# Nanobody substitutions against sporulation protein YabP

Target, YabP from unclassified Eubacteriales (possibly a single domain): MVVNEKREAAVKHNISMDNRQRFSASGIVEVISFEESVIIIDTKQGVLVIKGKNLHIDKLNLETSEIELNGQIDSLTYNSNPKRKTKGFIKSLFK

Starting nanobody, numbered sequentially along the chain: EVQLVESGGGVVQPGGSLRLSCVASRISNGKSVRAWYRQTPGNQRDWLATIFGPGLFYYADSVKGRFTVSRDNAKNTVYLQMNSLRPEDTALYYCRDSIGHYWGQGTLVTVSS

Predicted starting complex, target first:
Amino acid sequence: MVVNEKREAAVKHNISMDNRQRFSASGIVEVISFEESVIIIDTKQGVLVIKGKNLHIDKLNLETSEIELNGQIDSLTYNSNPKRKTKGFIKSLFK
Amino acid sequence: EVQLVESGGGVVQPGGSLRLSCVASRISNGKSVRAWYRQTPGNQRDWLATIFGPGLFYYADSVKGRFTVSRDNAKNTVYLQMNSLRPEDTALYYCRDSIGHYWGQGTLVTVSS
């Protein structure tokens, strides 16, 4: 059924990381911010903050909800708090 | 206080071109992420393109080669150049600032003969 396929085709959020250098994810809603030391991604499971060095987005396709990036990855942190805390965090990055 | 205003929509024949503009009312971030989306009645907004920082561009496969984004930092403006327009490109086109989660009001593009 087309309706059931649309619901089942909702992309789940997966991540993989090779040697803390290559990171791939699905279930991406959008990229909120991109700098060489921090990438902030809105995902279906919450806002994900990736910190590191020399971060580069190699592939981004929001039709398929996928991202690939490379660099030196230091941390992955989900900001799972309600939108208010996420907005405060984002605002502090852009003051 | 930050508003996004899209403009440049209109009626165009198939094969034609349009350039949409998105201007922010205030400079709020030096590294804002801007994106273009479109929406047809009854459907979710479809992602078209994202522009990061000084010139990184990503496009949906459905518009790659026909649509081009650009920015003019002095005018706080992002553009969407649409070429080789088709009837299925008829939609309300939105600009988005992902950092602040802002949307514009949209500008209508109609592609018909």

All structures and changes in binding described here were predicted by computation, not measured.

## CDR2 and the CDR3 serine

The first mutant had leucine in place of the nanobody's Tyr58, and predicted binding was reduced. This CDR2 tyrosine had rested against the target's Ile57 and Leu60 and hydrogen-bonded to the Ile57 backbone. The mutant could not be placed reliably on the target. Leucine is hydrophobic but has neither a ring nor a hydroxyl, and either might have been missed.

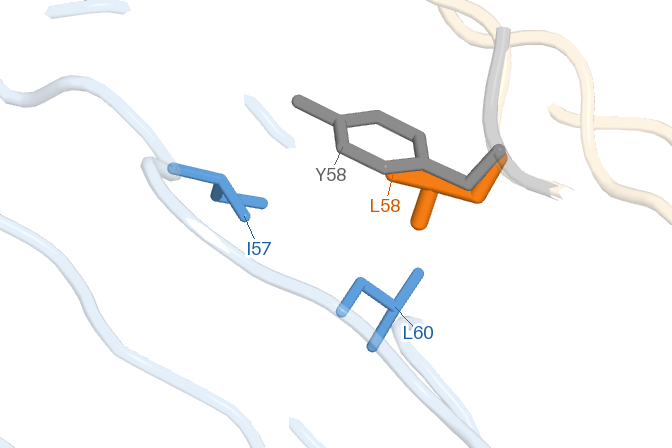
Leucine (orange) in place of Tyr58 (gray), overlaid on the earlier pose beside target Ile57 and Leu60 (blue). Here and below, any dashes link polar atoms that lie close in one sampled model; the text goes by what most predictions agree on, which may be fewer bonds.

Lysine in place of Asn29 in CDR1, together with tryptophan in place of Ser98 in CDR3, underperformed in silico. Asn29 had made no lasting contact, whereas Ser98 had hydrogen-bonded to the target's Glu30 and touched its Ile32. The mutant's pose was uncertain. Crowding by tryptophan seemed plausible, although the two substitutions could not be separated.

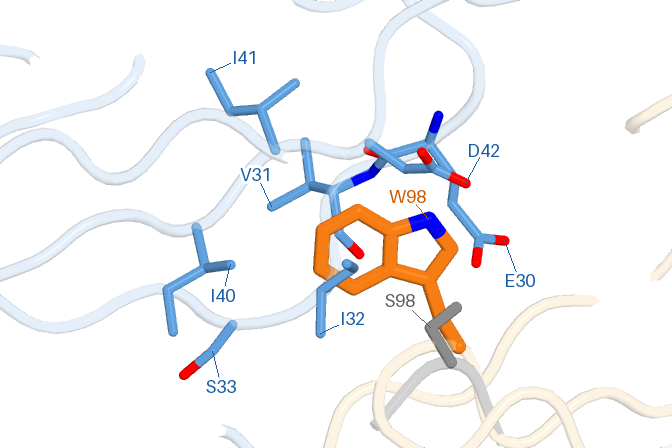
Tryptophan in place of Ser98, overlaid on the earlier pose near target Glu30 to Ser33 and Ile40 to Asp42.

Phenylalanine in place of Ser98, on its own, gave a large predicted loss. The hydroxyl that had bonded to the target's Glu30 was gone, and no dependable pose emerged. This suggested that a small polar side chain suited the spot better than a ring, even with the target's hydrophobic Ile32 nearby.

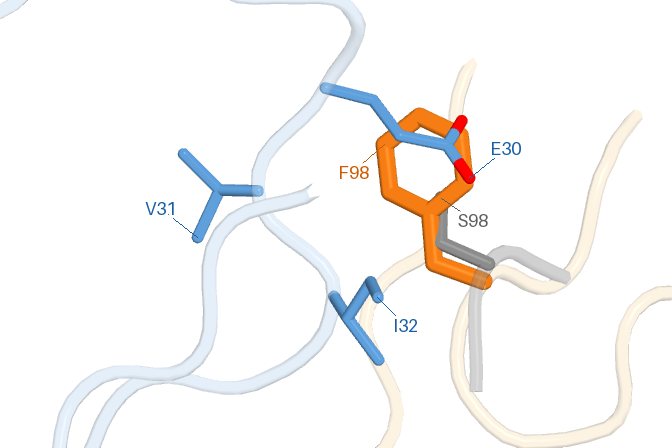
Phenylalanine in place of Ser98, overlaid on the earlier pose with target Glu30, Val31 and Ile32.

With lysine in place of Leu56 in CDR2, predicted binding improved. Leucine had lain against the target's Phe34, while lysine found no consistent partner, so the contacts did not explain the gain. This mutant became the current lead.

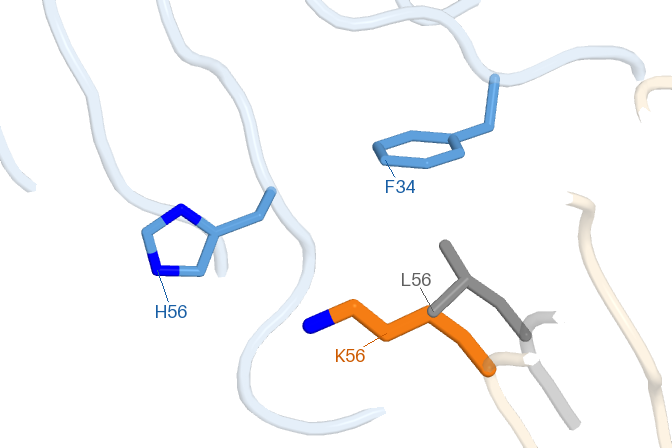
Lysine in place of Leu56, with target Phe34 and His56.

## CDR3 and the target's C-terminal segment

Aspartate in place of the nanobody's Gly100 left predicted binding essentially unchanged. Glycine had made no regular contact; aspartate touched the target's Lys87 and formed a salt bridge with its Lys91. Meanwhile, the nanobody's Arg96 came close to the like-charged target Lys85, which may have offset any benefit. The substitution was not kept.

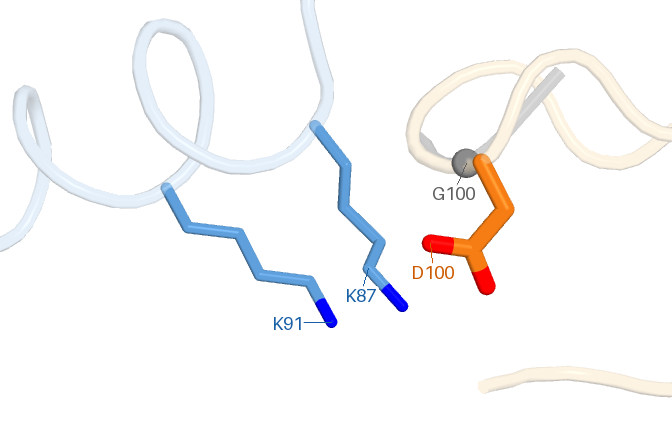
Aspartate in place of Gly100, with target Lys87 and Lys91.

The calculation strongly disfavored threonine in place of the nanobody's Ile99. Isoleucine had packed against the target's Phe94, and the mutant had no trustworthy pose. In this background, the smaller, more polar side chain may have given up useful hydrophobic contact.

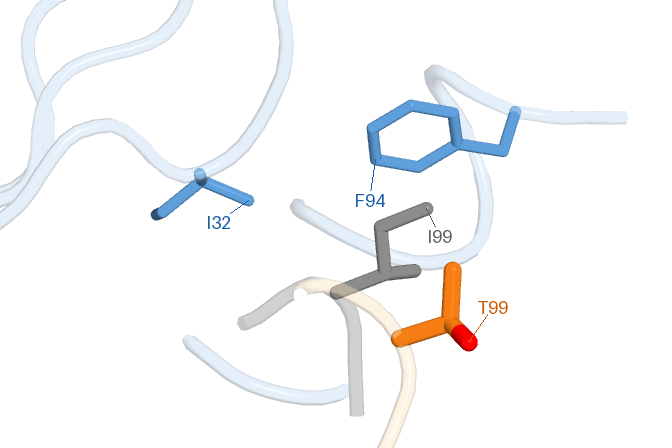
Threonine in place of Ile99, overlaid on the earlier pose with target Ile32 and Phe94.

## The hydrophobic patch facing CDR2

A mutant with tryptophan in place of Phe52 underperformed by a wide margin in silico. The nanobody's phenylalanine had sat among the target's Val31, Phe34, Ile57 and Leu60. With tryptophan, the binding orientation was unresolved, perhaps because the larger ring system did not fit between them.

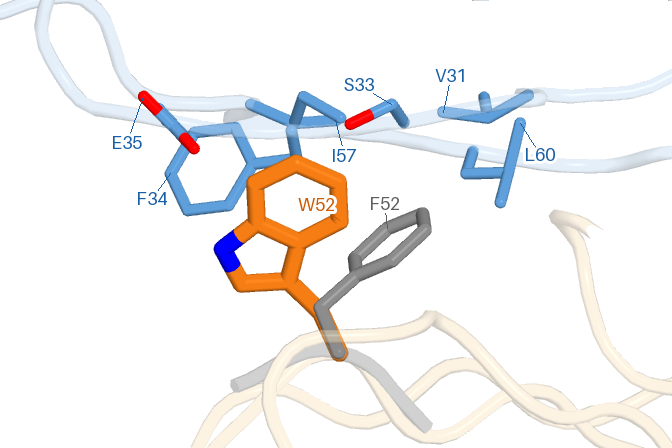
Tryptophan in place of Phe52, overlaid on the earlier pose among target Val31, Ser33, Phe34, Glu35, Ile57 and Leu60.

Leucine in place of Phe52 brought a predicted gain. It still met the target's Val31, Phe34 and Ile57, though it no longer reached Leu60. A smaller, more flexible hydrophobic side chain probably settled into the patch more easily than either ring. Leu52 joined Lys56 in the current lead.

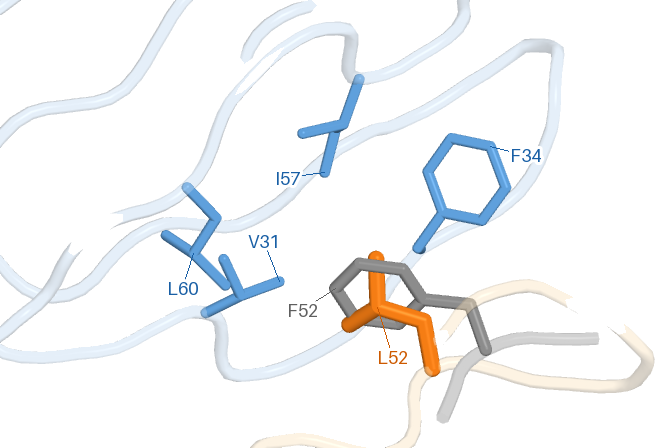
Leucine in place of Phe52, with target Val31, Phe34, Ile57 and Leu60.

The next mutant combined glycine in place of Tyr58 with leucine in place of Ser98, and predicted binding fell sharply. The nanobody adopted a different pose. Gly58 only grazed the target's Phe34, having lost tyrosine's contacts with Ile57 and Leu60. Ser98 had bonded to the target's Val31 backbone and touched Ile32, whereas Leu98 lay against Ile57 and made a backbone hydrogen bond with Leu60. Either substitution could have removed an anchor of the earlier pose, and neither was kept.

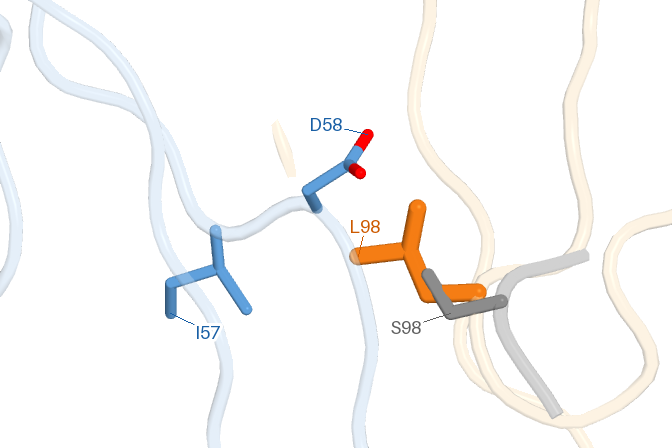
Leucine in place of Ser98, with the earlier nanobody overlaid on the new pose near target Ile57 and Asp58.

Phenylalanine in place of Tyr58 was favored by the calculation. The hydrogen bond to the target's Ile57 backbone disappeared, but the ring now lay along the target strand from Ile57 through Asp58 and Lys59 to Leu60. Elsewhere, the nanobody's Ser62 gained a hydrogen bond to target Glu63, and its Lys56 lost a contact it had by then made with target Phe34. Given the earlier leucine result, the flat ring seemed to matter more than the hydroxyl. The current lead took on Phe58.

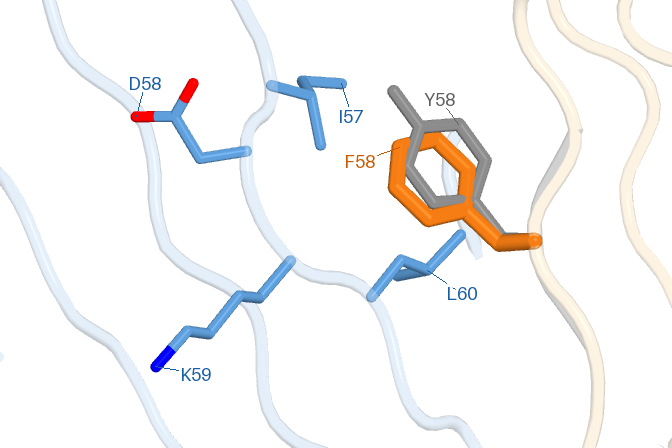
Phenylalanine in place of Tyr58, with target Ile57, Asp58, Lys59 and Leu60.

## The target strand around Ile32 and its neighbors

Asparagine in place of Ser98, paired with threonine in place of Ile99, outperformed the current lead in silico. Both original residues had by now been touching the target's Ile32, with serine also bonded to its backbone. Asn98 instead contacted target Glu30 and bonded to the Val31 backbone, while Thr99 bonded to the Ile32 backbone. The nanobody's His101 gained contact with Ile32, and its Tyr102 lost a hydrogen bond to target Lys87.

Short polar side chains can satisfy the exposed backbone groups of a strand, which may explain the gain. Thr99 alone had given a large predicted loss in an earlier lead, so its effect apparently depended on context. Both substitutions were carried forward.

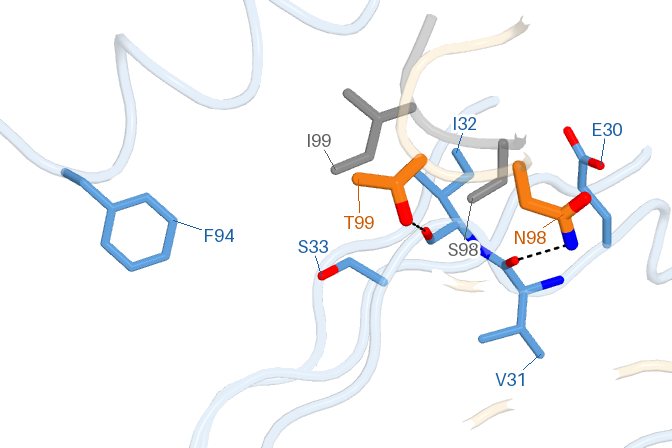
Asparagine in place of Ser98 and threonine in place of Ile99, with target Glu30 to Ser33 and Phe94.

Alanine in place of Val33 in CDR1 produced a large predicted loss. Valine had covered the target's Val31, Ile32 and Ser33, whereas alanine packed only against Val31. Backbone hydrogen bonds appeared from Ala33 to target Ile32 and from the nanobody's Lys31 to target Phe34, and framework Trp47 reached target Glu63. However, the nanobody's Thr99 and His101 both let go of Ile32. Valine's branched side chain therefore seemed to support the seating of CDR3 as well as its own packing.

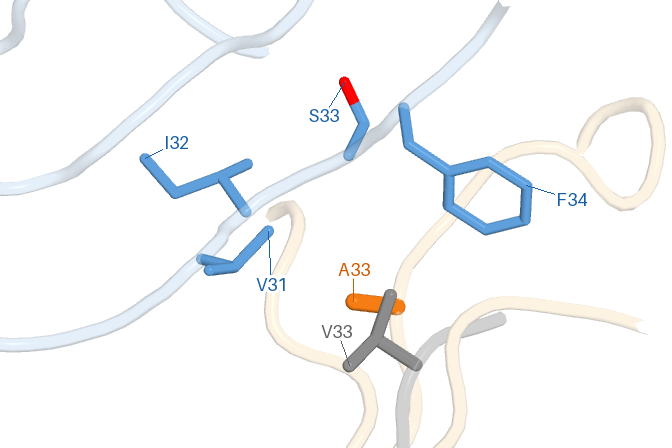
Alanine in place of Val33, with target Val31, Ile32, Ser33 and Phe34.

Predicted binding was about the same with tryptophan in place of Lys31 in CDR1. The lysine, which had formed a salt bridge with the target's Glu35 in the starting design, now merely brushed it, and tryptophan made no persistent contact. The position appeared peripheral, and Lys31 stayed.

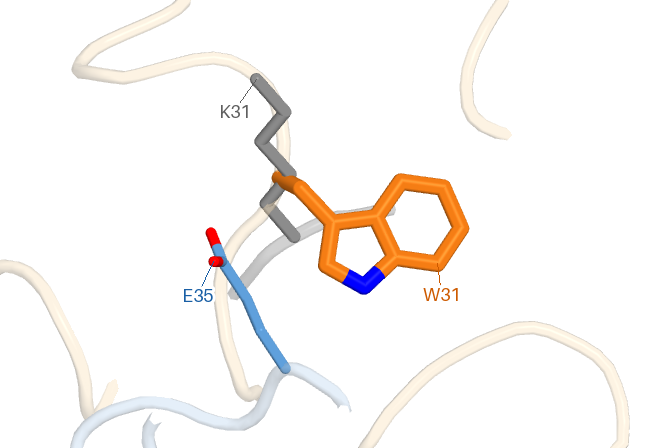
Tryptophan in place of Lys31, with target Glu35.

A triple mutant with threonine in place of Phe57, serine in place of Asn98 and aspartate in place of Gly100 showed improved predicted binding. Nanobody positions 57 and 100 had no stable target contact before or after. Ser98 stayed against the target's Glu30 and hydrogen-bonded to it, where asparagine had bonded to the Val31 backbone. In CDR2, Pro54 gained contact with target Phe34, while Leu52 lost target Val31 and Phe58 lost target Asp58. The bond to Glu30 may have helped, but no single substitution could be credited. All three entered the current lead.

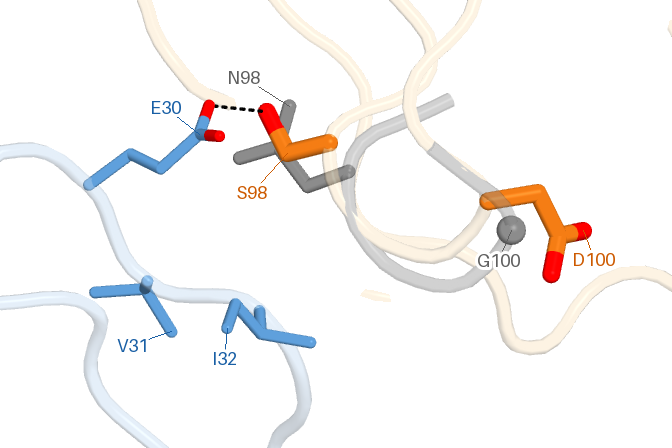
Serine in place of Asn98 and aspartate in place of Gly100, with target Glu30, Val31 and Ile32.

Threonine in place of the nanobody's Pro54, along with glycine in place of its His101, made no appreciable difference to predicted binding. Threonine preserved proline's contact with the target's Phe34, while glycine gave up histidine's contact with Ile32. Neither original side chain seemed essential, unless opposing effects had canceled. The current lead was retained.

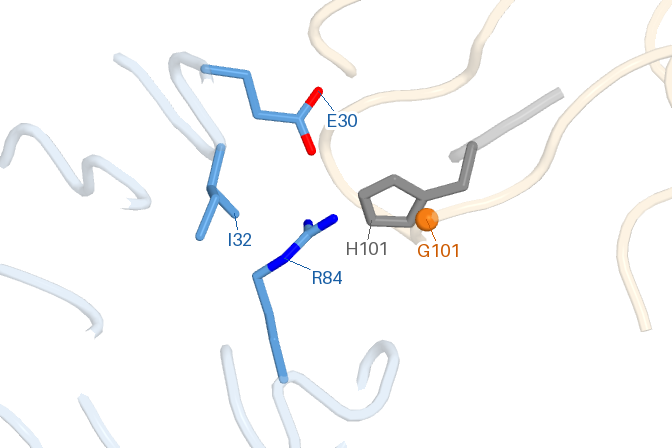
Glycine in place of His101, with target Glu30, Ile32 and Arg84.

Lysine in place of Ser98 was disfavored by the calculation. Although its charge was opposite to that of the target's Glu30, it formed no salt bridge and only skimmed Glu30 and Ile32. Serine's hydrogen bond was lost, as were the contacts of the nanobody's Thr99 and His101 with Ile32. The long side chain probably kept CDR3 from lying close to the strand.

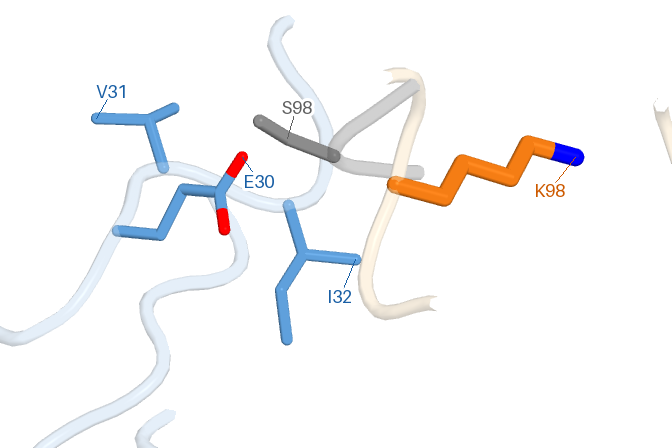
Lysine in place of Ser98, with target Glu30, Val31 and Ile32.

## CDR2 and CDR3 across both target strands

A large predicted loss followed from alanine in place of Leu52 combined with tyrosine in place of Ser98. Leucine had packed against the target's Phe34 and Ile57; alanine scarcely reached Phe34. Tyr98 leaned on target Glu30 and Ile32 without serine's hydrogen bond. The nanobody's Pro54 also left Phe34, and its Thr99 lost the bond to the Ile32 backbone. Too little bulk at 52 and too much at 98 were both plausible causes, and this mutant could not distinguish them.

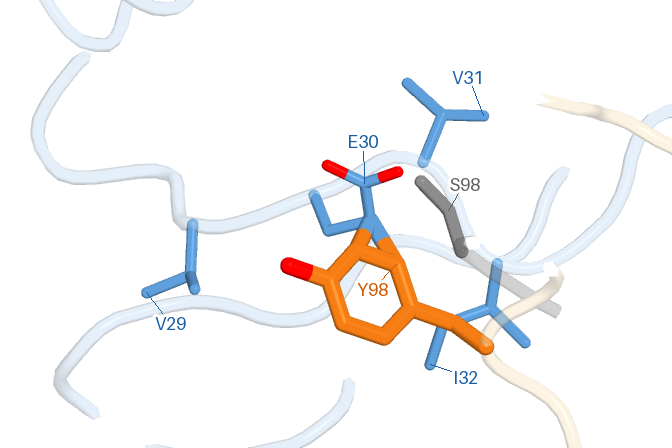
Tyrosine in place of Ser98, with target Val29, Glu30, Val31 and Ile32.

Glutamate in place of Phe58 greatly reduced predicted binding. The ring had spanned the target's Ile57, Lys59 and Leu60, but glutamate touched only Leu60. The nanobody's Leu52 and Pro54 came away from target Phe34, and its Val33 from target Ile32. New contacts, from nanobody Lys31 to target Phe94 and from Ser98 to target Ile32, did not compensate. A charged group was probably a poor substitute for a ring on this largely nonpolar surface.

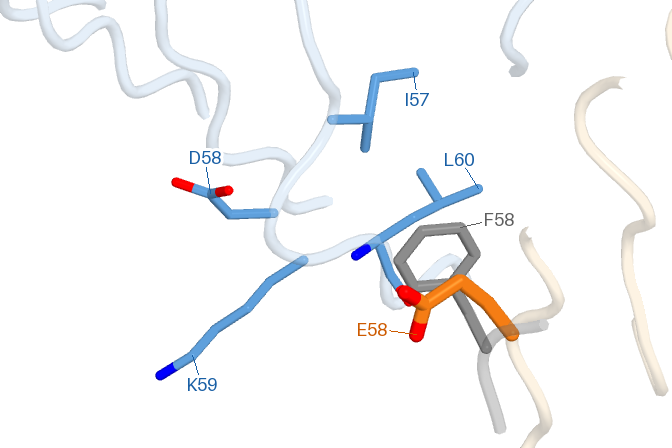
Glutamate in place of Phe58, with target Ile57, Asp58, Lys59 and Leu60.

## What the predictions favor against YabP

The best design overall was the lead established by the triple mutant. It differed from the start by Leu52, Lys56, Thr57, Phe58, Thr99 and Asp100, had a confidently modelled interface, and far outperformed the starting nanobody in silico.

Its sequence: EVQLVESGGGVVQPGGSLRLSCVASRISNGKSVRAWYRQTPGNQRDWLATILGPGKTFYADSVKGRFTVSRDNAKNTVYLQMNSLRPEDTALYYCRDSTDHYWGQGTLVTVSS

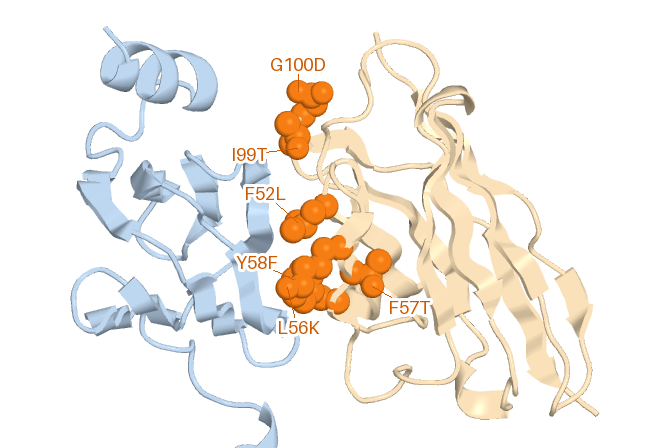
The complete final complex, with the target in pale blue, the nanobody in pale orange and side chains that differ from the start as orange spheres.

On the target's hydrophobic patch of Phe34, Ile57 and Leu60, the predictions favored a medium-sized aliphatic side chain at nanobody position 52 and an aromatic ring at 58, with phenylalanine preferred to tyrosine. Lysine was favored over leucine at 56 and ultimately bonded to the target's Ile57 backbone, though that bond was absent when the gain first appeared. The nanobody's Thr50 on target Leu60, Trp47 on Asn61 and Leu62, and Ala60 and Asp61 on Glu63 extended the interface but were never varied.

Along the target strand from Glu30 to Ser33, the predictions favored valine's packing at nanobody position 33 and short polar side chains in CDR3: serine or asparagine at 98 and, in the later backgrounds, threonine at 99. The nanobody's Arg96, also untested, supplied a salt bridge to Glu30. Its positions 31, 54, 100 and 101 appeared more tolerant.

The choices to avoid, by these predictions, were bulky or long side chains at nanobody position 98, tryptophan at 52, alanine at 33, and loss of the ring at 58, especially to a negative charge.